# A nanobody against a bacterial DUF4844 domain-containing protein

The starting design was a nanobody (VHH) seated across two acidic loops, and their neighbouring helices, on a bacterial DUF4844 domain-containing protein. All structures and outcomes here were predicted by a model rather than measured, and real binding may differ.

Target sequence: MPTYAENLNAIKNAYPFAAWRASYHDGLEQYTQENCDAAQHIFDTLITDLIAGGEQASEKQKVALFQKAIEATNELPEDMIETGEREQLCELTNTITLACGLQPEKYSDGEGLASEWREW

Starting design: QVQLQESGGGLVQAGGSLRLSCAASGYTFSINRMGWYRQAPGKEREFVAAISRRGFANYADSVKGRFTISRDNAKNTVYLQMNSLKPEDTAVYYCAAFEWVGGELVKYWGQGTQVTVSS

This is the structural model for those sequences.
Amino acid sequence: MPTYAENLNAIKNAYPFAAWRASYHDGLEQYTQENCDAAQHIFDTLITDLIAGGEQASEKQKVALFQKAIEATNELPEDMIETGEREQLCELTNTITLACGLQPEKYSDGEGLASEWREW
Amino acid sequence: QVQLQESGGGLVQAGGSLRLSCAASGYTFSINRMGWYRQAPGKEREFVAAISRRGFANYADSVKGRFTISRDNAKNTVYLQMNSLKPEDTAVYYCAAFEWVGGELVKYWGQGTQVTVSS
């Protein structure tokens, strides 16, 4: 059975950020290296913090880590997150939520934790 | 499937103006950006302008200040206002739409509309 840390780290394989970066040359200029690195760093930090807090951390402790991450995404450039990016980041957030032992359906009328604090 | 229909191309004298339109049908809400590319004979297709659903626009350096892209979300239509046209703008202009499907960027193309700028 994969460990808690292994399950969380494996989610990095489903990150959208490399595909965003590759699309820069199609005229999608919001996907600069700086912007994609900033977005990835936010979710890398979330995964690291969840691992450090451990599988047995309380729901409140885990939710606080998601709040920190989502509030950091609100500082990304305004033109970076539109419908497609919103859908990808909400799905990523829900995948991490499940992997840390929480149920996304319990939050924001079933939309998941990103919708608690996202401004995008 | 998303389908794109361009209109508004034609023949114009240098210094003149044209307005291109592109209507999308078969639409989903996941379309990220719509825009315009052009291809002159013997050249590769090149980026001209794109606009996001929220109205953020970007332009190729060669058209900045002369071309303006806009959109009408209610009609799923984008427009390209081309002013101060030059013979170098002569090309087939293609509408494009982009959406994220399963982590891949899917590109849809229109059939193209000819723009010819006479000297």

Numbering runs sequentially along each chain, without an antibody scheme.

The binder's CDR2 lay along the target's Glu78 to Glu82 loop, while framework residues Tyr37 and Phe47 met the other loop at Asp26 and Gly27. Arg33 of CDR1 reached both loops. In CDR3, Trp100 rested between the target's helices, and Lys107 formed a salt bridge with target Asp26.

## CDR contacts with the acidic loops

The first mutant combined Ile31 to Asp in CDR1 with Phe98 to His in CDR3, and predicted affinity fell sharply. Ile31 had made no steady contact, while Phe98 had rested against target Leu28. Both mutations made hydrophobic positions polar, but the model found no reliable pose, leaving the cause open.

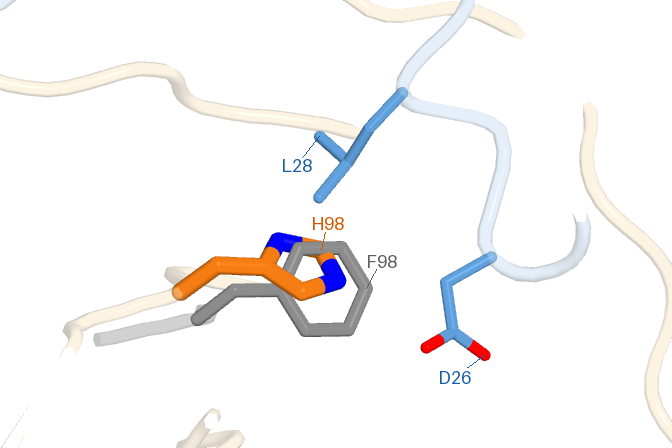
Phe98 to His near target Asp26 and Leu28, with the old side chain gray, the new one orange and target residues blue. Each close-up shows one of several predicted models, with close polar atoms joined by dashes; a bond that most other predictions lack is treated as absent in the text.

Arg33 to Tyr in CDR1, with Arg53 to Gly in CDR2, gave a predicted gain and became the best design so far. Arg33 had touched target Leu28 and hydrogen-bonded to Gln30 and the Asp79 backbone. Tyrosine lay against target Leu28, Glu82 and Glu85 and bonded to Gln30, Tyr31 and Glu85, so its ring and hydroxyl plausibly suited this mixed surface. Gly53 kept the backbone bond to target Glu82, which needed no side chain. Neither mutation was tested alone.

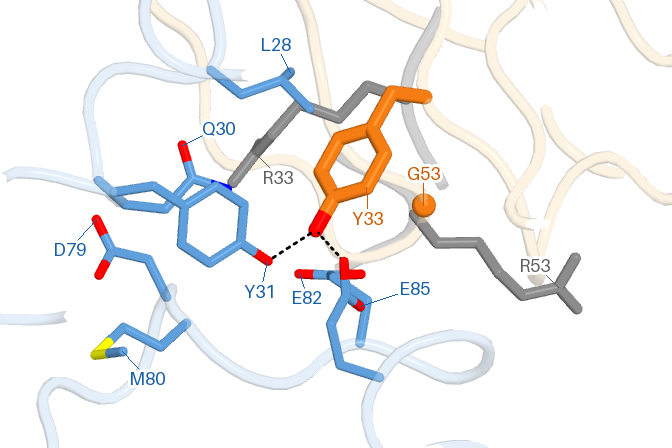
Arg33 to Tyr and Arg53 to Gly, with target Leu28, Gln30, Tyr31, Glu82 and Glu85.

Phe56 to Asn in CDR2, with Phe98 to Asn, scored far below the best design so far. The rings had covered target Glu78 and Asp79, and Asp26 and Leu28, respectively. The mutant could not be placed with confidence, perhaps because small amides offered too little packing surface.

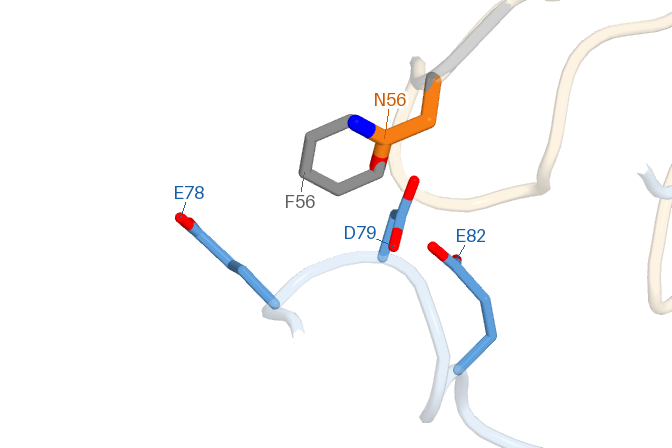
Phe56 to Asn, overlaid on the earlier pose beside target Glu78, Asp79 and Glu82.

Pairing Phe98 to Asn with Lys107 to Asp, both in CDR3, brought a large predicted loss. Asn98 only grazed target Leu28, and Asp107 gave up the salt bridge to target Asp26 for a faint contact with His25. Binder Tyr33 also exchanged its hydrogen bonds for one to the target's Asp79 backbone. Reversing the charge beside an aspartate probably contributed.

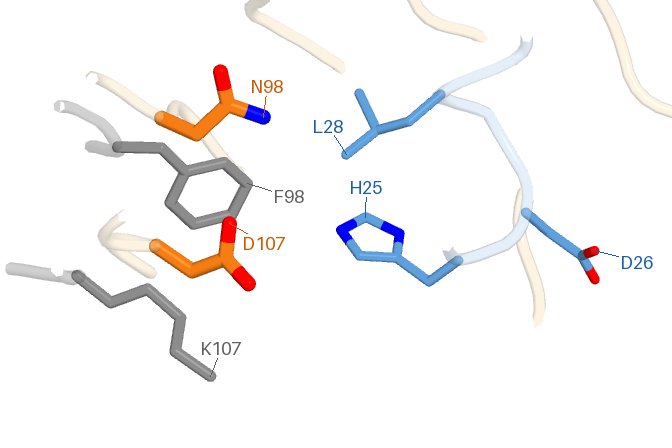
Phe98 to Asn and Lys107 to Asp, with target His25, Asp26 and Leu28.

With Gly53 to Ile and Phe98 to His, predicted affinity fell. Ile53 leaned on target Glu82 without glycine's backbone hydrogen bond, and His98 stayed against target Asp26 but left Leu28. Either change could have accounted for the drop.

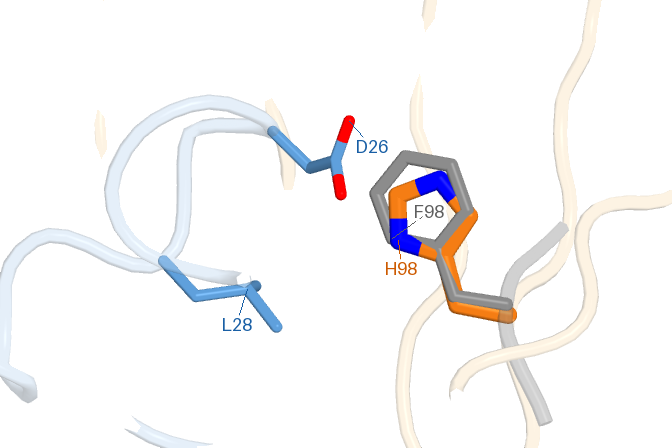
Phe98 to His beside target Asp26 and Leu28.

The CDR2 mutations Ser52 to Asp and Asn58 to Ser were together expected to hurt badly. Ser52 had hydrogen-bonded to target Glu82, and Asn58 to the target's Gly27 backbone. The binder took a different pose, with Asp52 lacking a steady partner and Ser58 brushing target Ala5 and Ile51. Repulsion between the new aspartate and Glu82 was one possible reason.

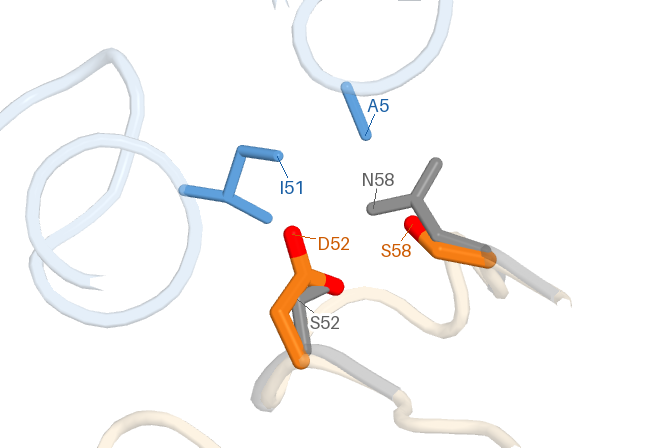
Asn58 to Ser and Ser52 to Asp, with target Ala5 and Ile51 and the old binder overlaid on the new pose.

Predicted affinity dropped steeply for Tyr33 to Gly with Arg54 to Thr. In CDR2, Arg54 had formed a salt bridge with target Glu78 and bonded to the backbones of Glu78 and Ile81. Threonine lacked that reach and charge, and glycine removed the ring spanning the loops. No dependable pose emerged.

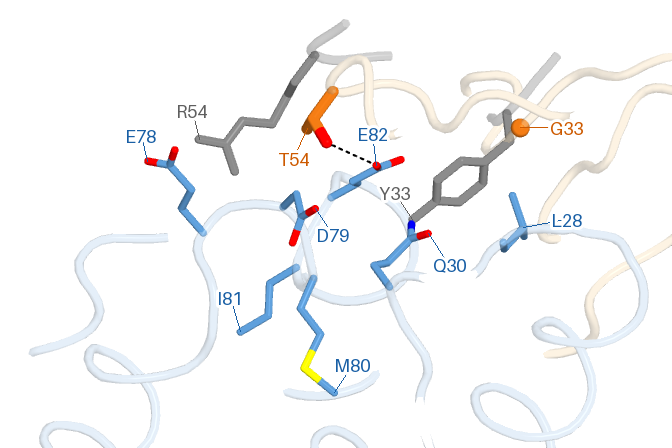
Tyr33 to Gly and Arg54 to Thr, with target Leu28, Gln30, Glu78, Ile81 and Glu82.

## The helical face and the adjoining loops

Leu105 to Ser, alone in CDR3, caused a large predicted loss. The leucine had lain against target Ser23 and Asp26, and the mutant's placement was uncertain. This suggested that a bulky nonpolar side chain mattered here, even against polar residues.

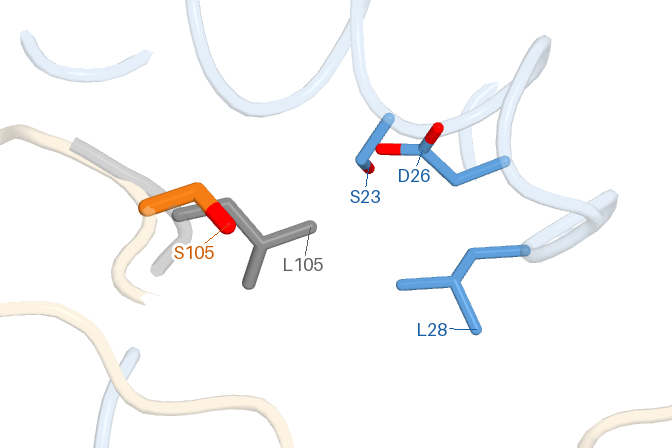
Leu105 to Ser near target Ser23, Asp26 and Leu28.

Tyr33 to Arg with Gly53 to Phe scored below the best design so far. The restored arginine kept contact with target Leu28 and Gln30 but lacked tyrosine's bonds to Tyr31 and Glu85. Phe53 hardly reached target Glu82, which lost its bonds to the binder backbone at positions 53 and 54. Either site could have been responsible.

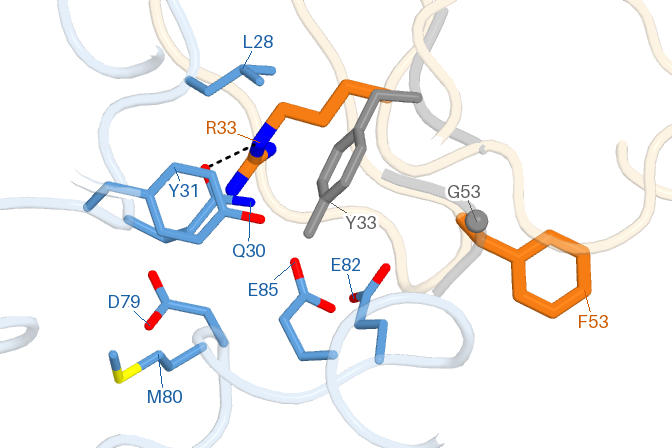
Tyr33 to Arg and Gly53 to Phe, with target Leu28, Gln30, Tyr31, Glu82 and Glu85.

In CDR3, Trp100 to Thr with Leu105 to Glu sent predicted affinity far down. Trp100 had spanned target Ala19, Trp20 and Ser23 on one helix and Gly84, Glu85 and Gln88 on the other. The model settled on no clear pose. Threonine was probably too small for that space, and glutamate may have been repelled by target Asp26.

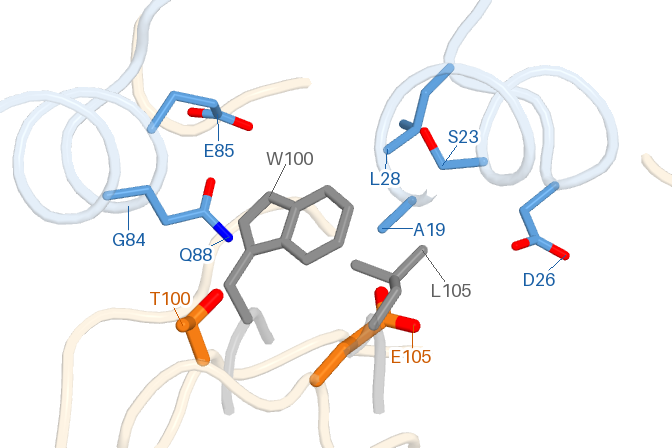
Trp100 to Thr and Leu105 to Glu, overlaid on the earlier pose with target Ala19, Ser23, Asp26, Glu85 and Gln88.

Asn58 to His with Trp100 to Gln produced a heavy predicted loss. Asn58 had engaged target Gly27 and Glu29, and Trp100 had hydrogen-bonded to target Glu85. Glutamine could donate such a bond but lacked the broad indole surface. Without a trustworthy pose, the effect of each mutation remained unclear.

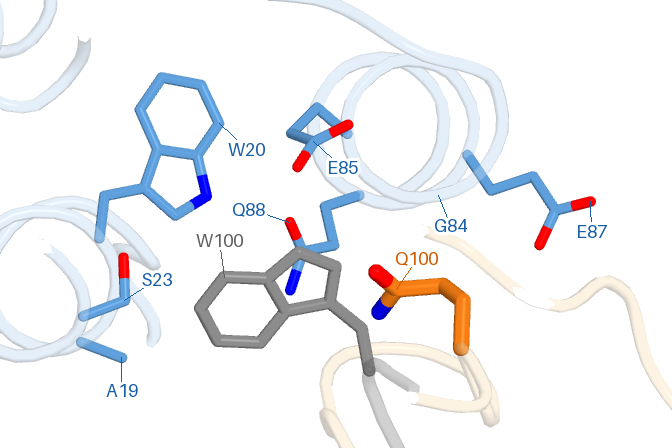
Trp100 to Gln, overlaid on the earlier pose among target Ala19, Trp20, Ser23, Gly84, Glu85 and Gln88.

## The rim of the interface

Ser30 to Asn in CDR1, with Tyr59 to Phe in CDR2, left predicted affinity about level. Position 30 lost a marginal contact with target Thr83, while either ring at 59 just skimmed target Glu29. Neither position appeared to carry much of the interface.

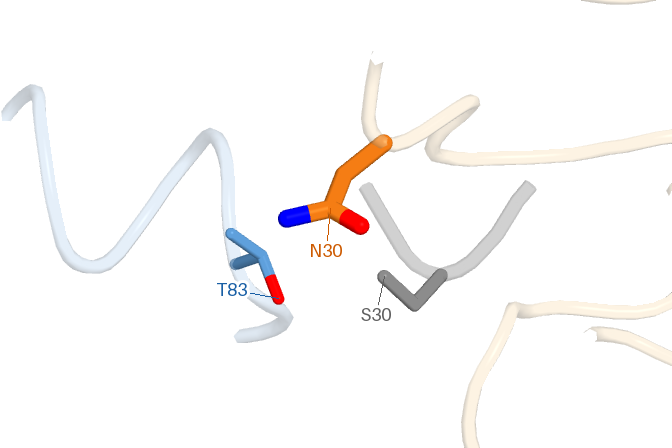
Ser30 to Asn near target Thr83, with the old binder overlaid on the new pose.

Tyr59 to Phe by itself was also predicted to be neutral. Its faint contact with target Glu29 disappeared, so that contact and the hydroxyl seemed dispensable. Neither rim mutant was carried forward.

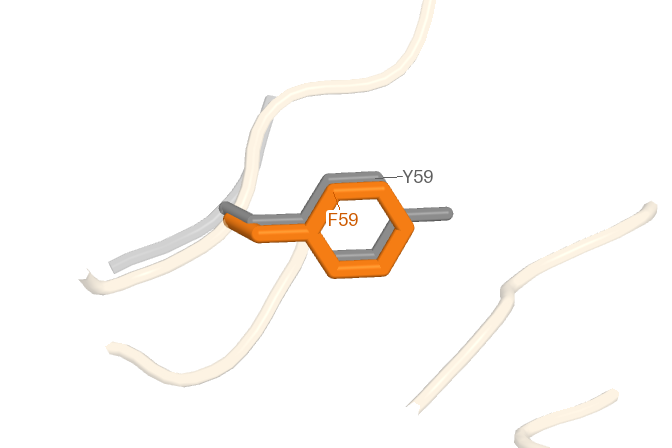
Tyr59 to Phe, with no target residue near enough to draw.

## CDR1 and the surface around target Glu82

Tyr33 to Leu with Arg54 to Asn scored far below the best design so far. Leucine had no hydroxyl to offer target Gln30, Tyr31 or Glu85, and asparagine had no charge to pair with target Glu78. These were plausible costs, though the mutant's pose was unresolved.

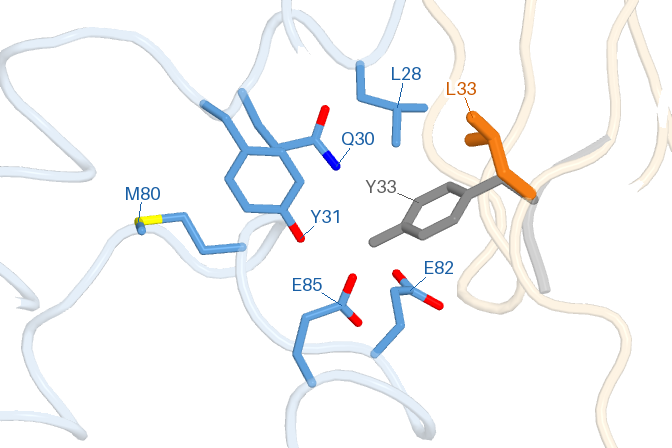
Tyr33 to Leu, overlaid on the earlier pose with target Leu28, Gln30, Tyr31, Glu82 and Glu85.

Tyr33 to Thr, made alone, lowered predicted affinity greatly. Threonine retained the contact with target Leu28 but none of tyrosine's hydrogen bonds or its packing against Glu82 and Glu85. Binder Arg54 also lost its salt bridge. A hydroxyl on a short side chain apparently could not reach the same partners.

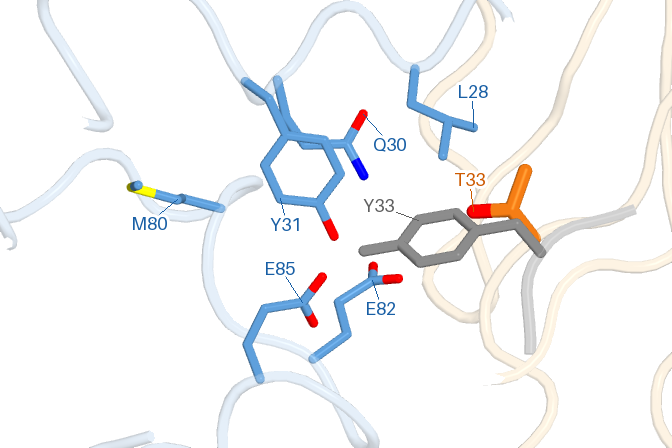
Tyr33 to Thr among target Leu28, Gln30, Tyr31, Glu82 and Glu85.

Combining Ser30 to Asp with Tyr33 to Leu was expected to hurt severely, and gave no reliable pose. Ser30 had only brushed target Thr83, whereas Tyr33 had linked both target loops. Removing tyrosine was the likelier cause, although Asp30 was not tested separately.

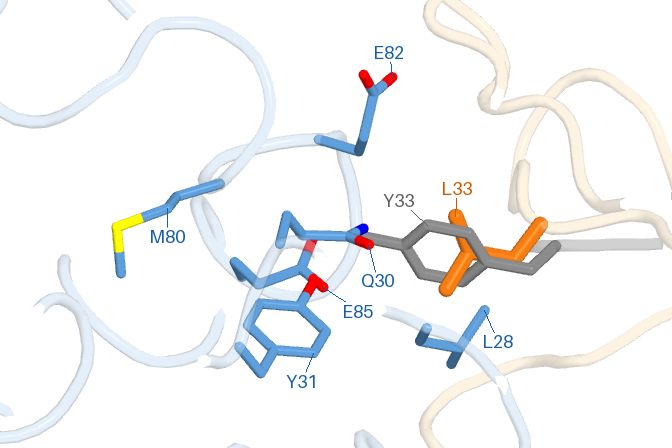
Tyr33 to Leu beside target Leu28, Gln30, Tyr31, Glu82 and Glu85.

With Asn32 to Asp in CDR1, predicted affinity rose, and this mutant became the best design so far. Asn32 had no steady contact in the preceding best design. Asp32 settled against target Glu82 and Thr83 and hydrogen-bonded to the Gly84 backbone, despite the like charge of nearby Glu85. Backbone amides at the start of a helix often suit a carboxylate, which may have outweighed both the repulsion and the loss of binder Arg54's salt bridge.

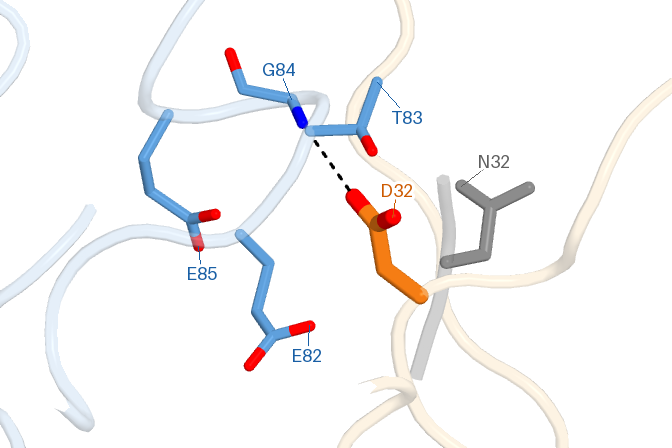
Asn32 to Asp with target Glu82, Thr83, Gly84 and Glu85.

## Around target Asp26 and Glu78

Ser30 to Gly with Phe98 to Leu scored above the best design so far, and both mutations were kept. Neither residue at position 30 held a steady contact. Leu98 only grazed target Asp26, where phenylalanine had packed, and binder Gly102 lost a backbone bond to target Gln88. The contacts did not explain this predicted gain.

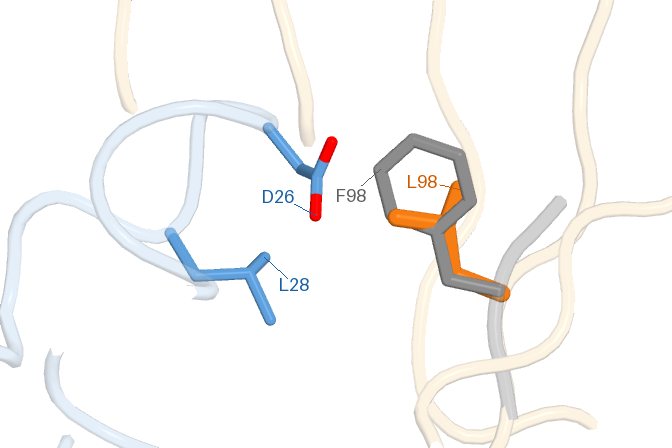
Phe98 to Leu near target Asp26 and Leu28.

Arg54 to Tyr with Lys107 to Glu led to a large predicted loss. Arg54 had bonded to the target backbone at Glu78 and Ile81, and Lys107 had paired with target Asp26. The model could not position the mutant confidently, possibly because removing positive charges and adding a negative one suited the acidic site poorly.

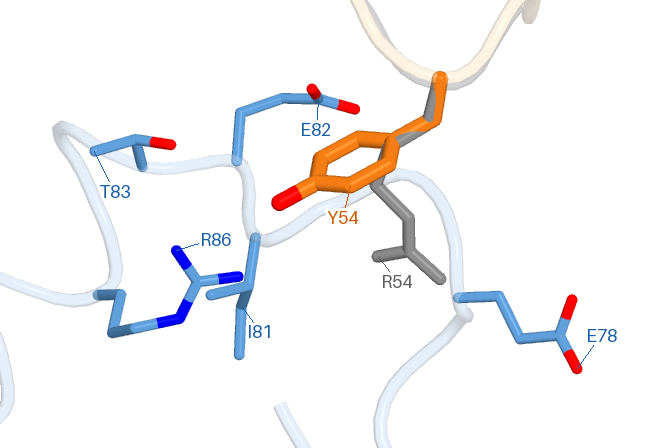
Arg54 to Tyr, overlaid on the earlier pose with target Glu78, Ile81, Glu82, Thr83 and Arg86.

## The whole interface

The best design overall carried Ser30 to Gly, Asn32 to Asp, Arg33 to Tyr, Arg53 to Gly and Phe98 to Leu. It scored far above the start, with a confidently predicted interface.

Final design: QVQLQESGGGLVQAGGSLRLSCAASGYTFGIDYMGWYRQAPGKEREFVAAISGRGFANYADSVKGRFTISRDNAKNTVYLQMNSLKPEDTAVYYCAALEWVGGELVKYWGQGTQVTVSS

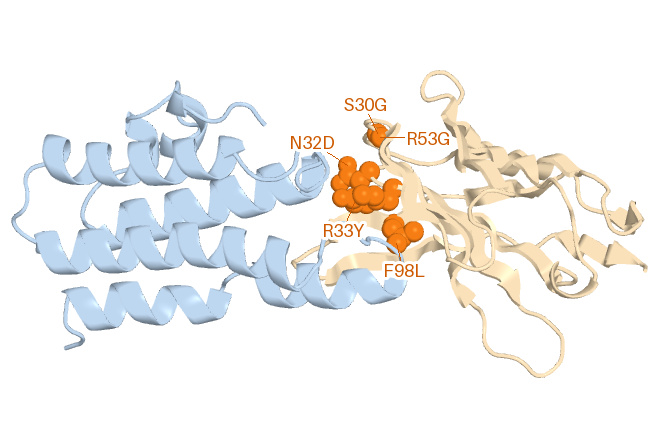
The final complex, with the target pale blue, the binder pale orange and side chains that differ from the start as orange spheres.

The predictions favored a binder with tyrosine at 33, packing between the target loops and bonding to Gln30, Tyr31 and Glu85. They also favored aspartate at 32, by the target's Gly84 backbone, and a nonpolar leucine at 105. Single mutations supported each of these choices.

Paired mutations, with less certain attribution, pointed to a large aromatic at binder position 100 between the helices, arginine at 54 along the target's Glu78 loop, and lysine at 107 facing target Asp26. CDR2 fared best with small Ser52 and Gly53 beside target Glu82, aromatic Phe56 for packing and Asn58 for a hydrogen bond. Position 98 accepted leucine or phenylalanine, while positions 30 and 59 tolerated modest changes.

The predictions argued against shrinking Tyr33 or Trp100, placing polar residues at 98 or 105, and introducing acids at 52 or 107. Charge appeared to be a local matter: even this acidic target favored an added aspartate where its backbone offered a hydrogen bond.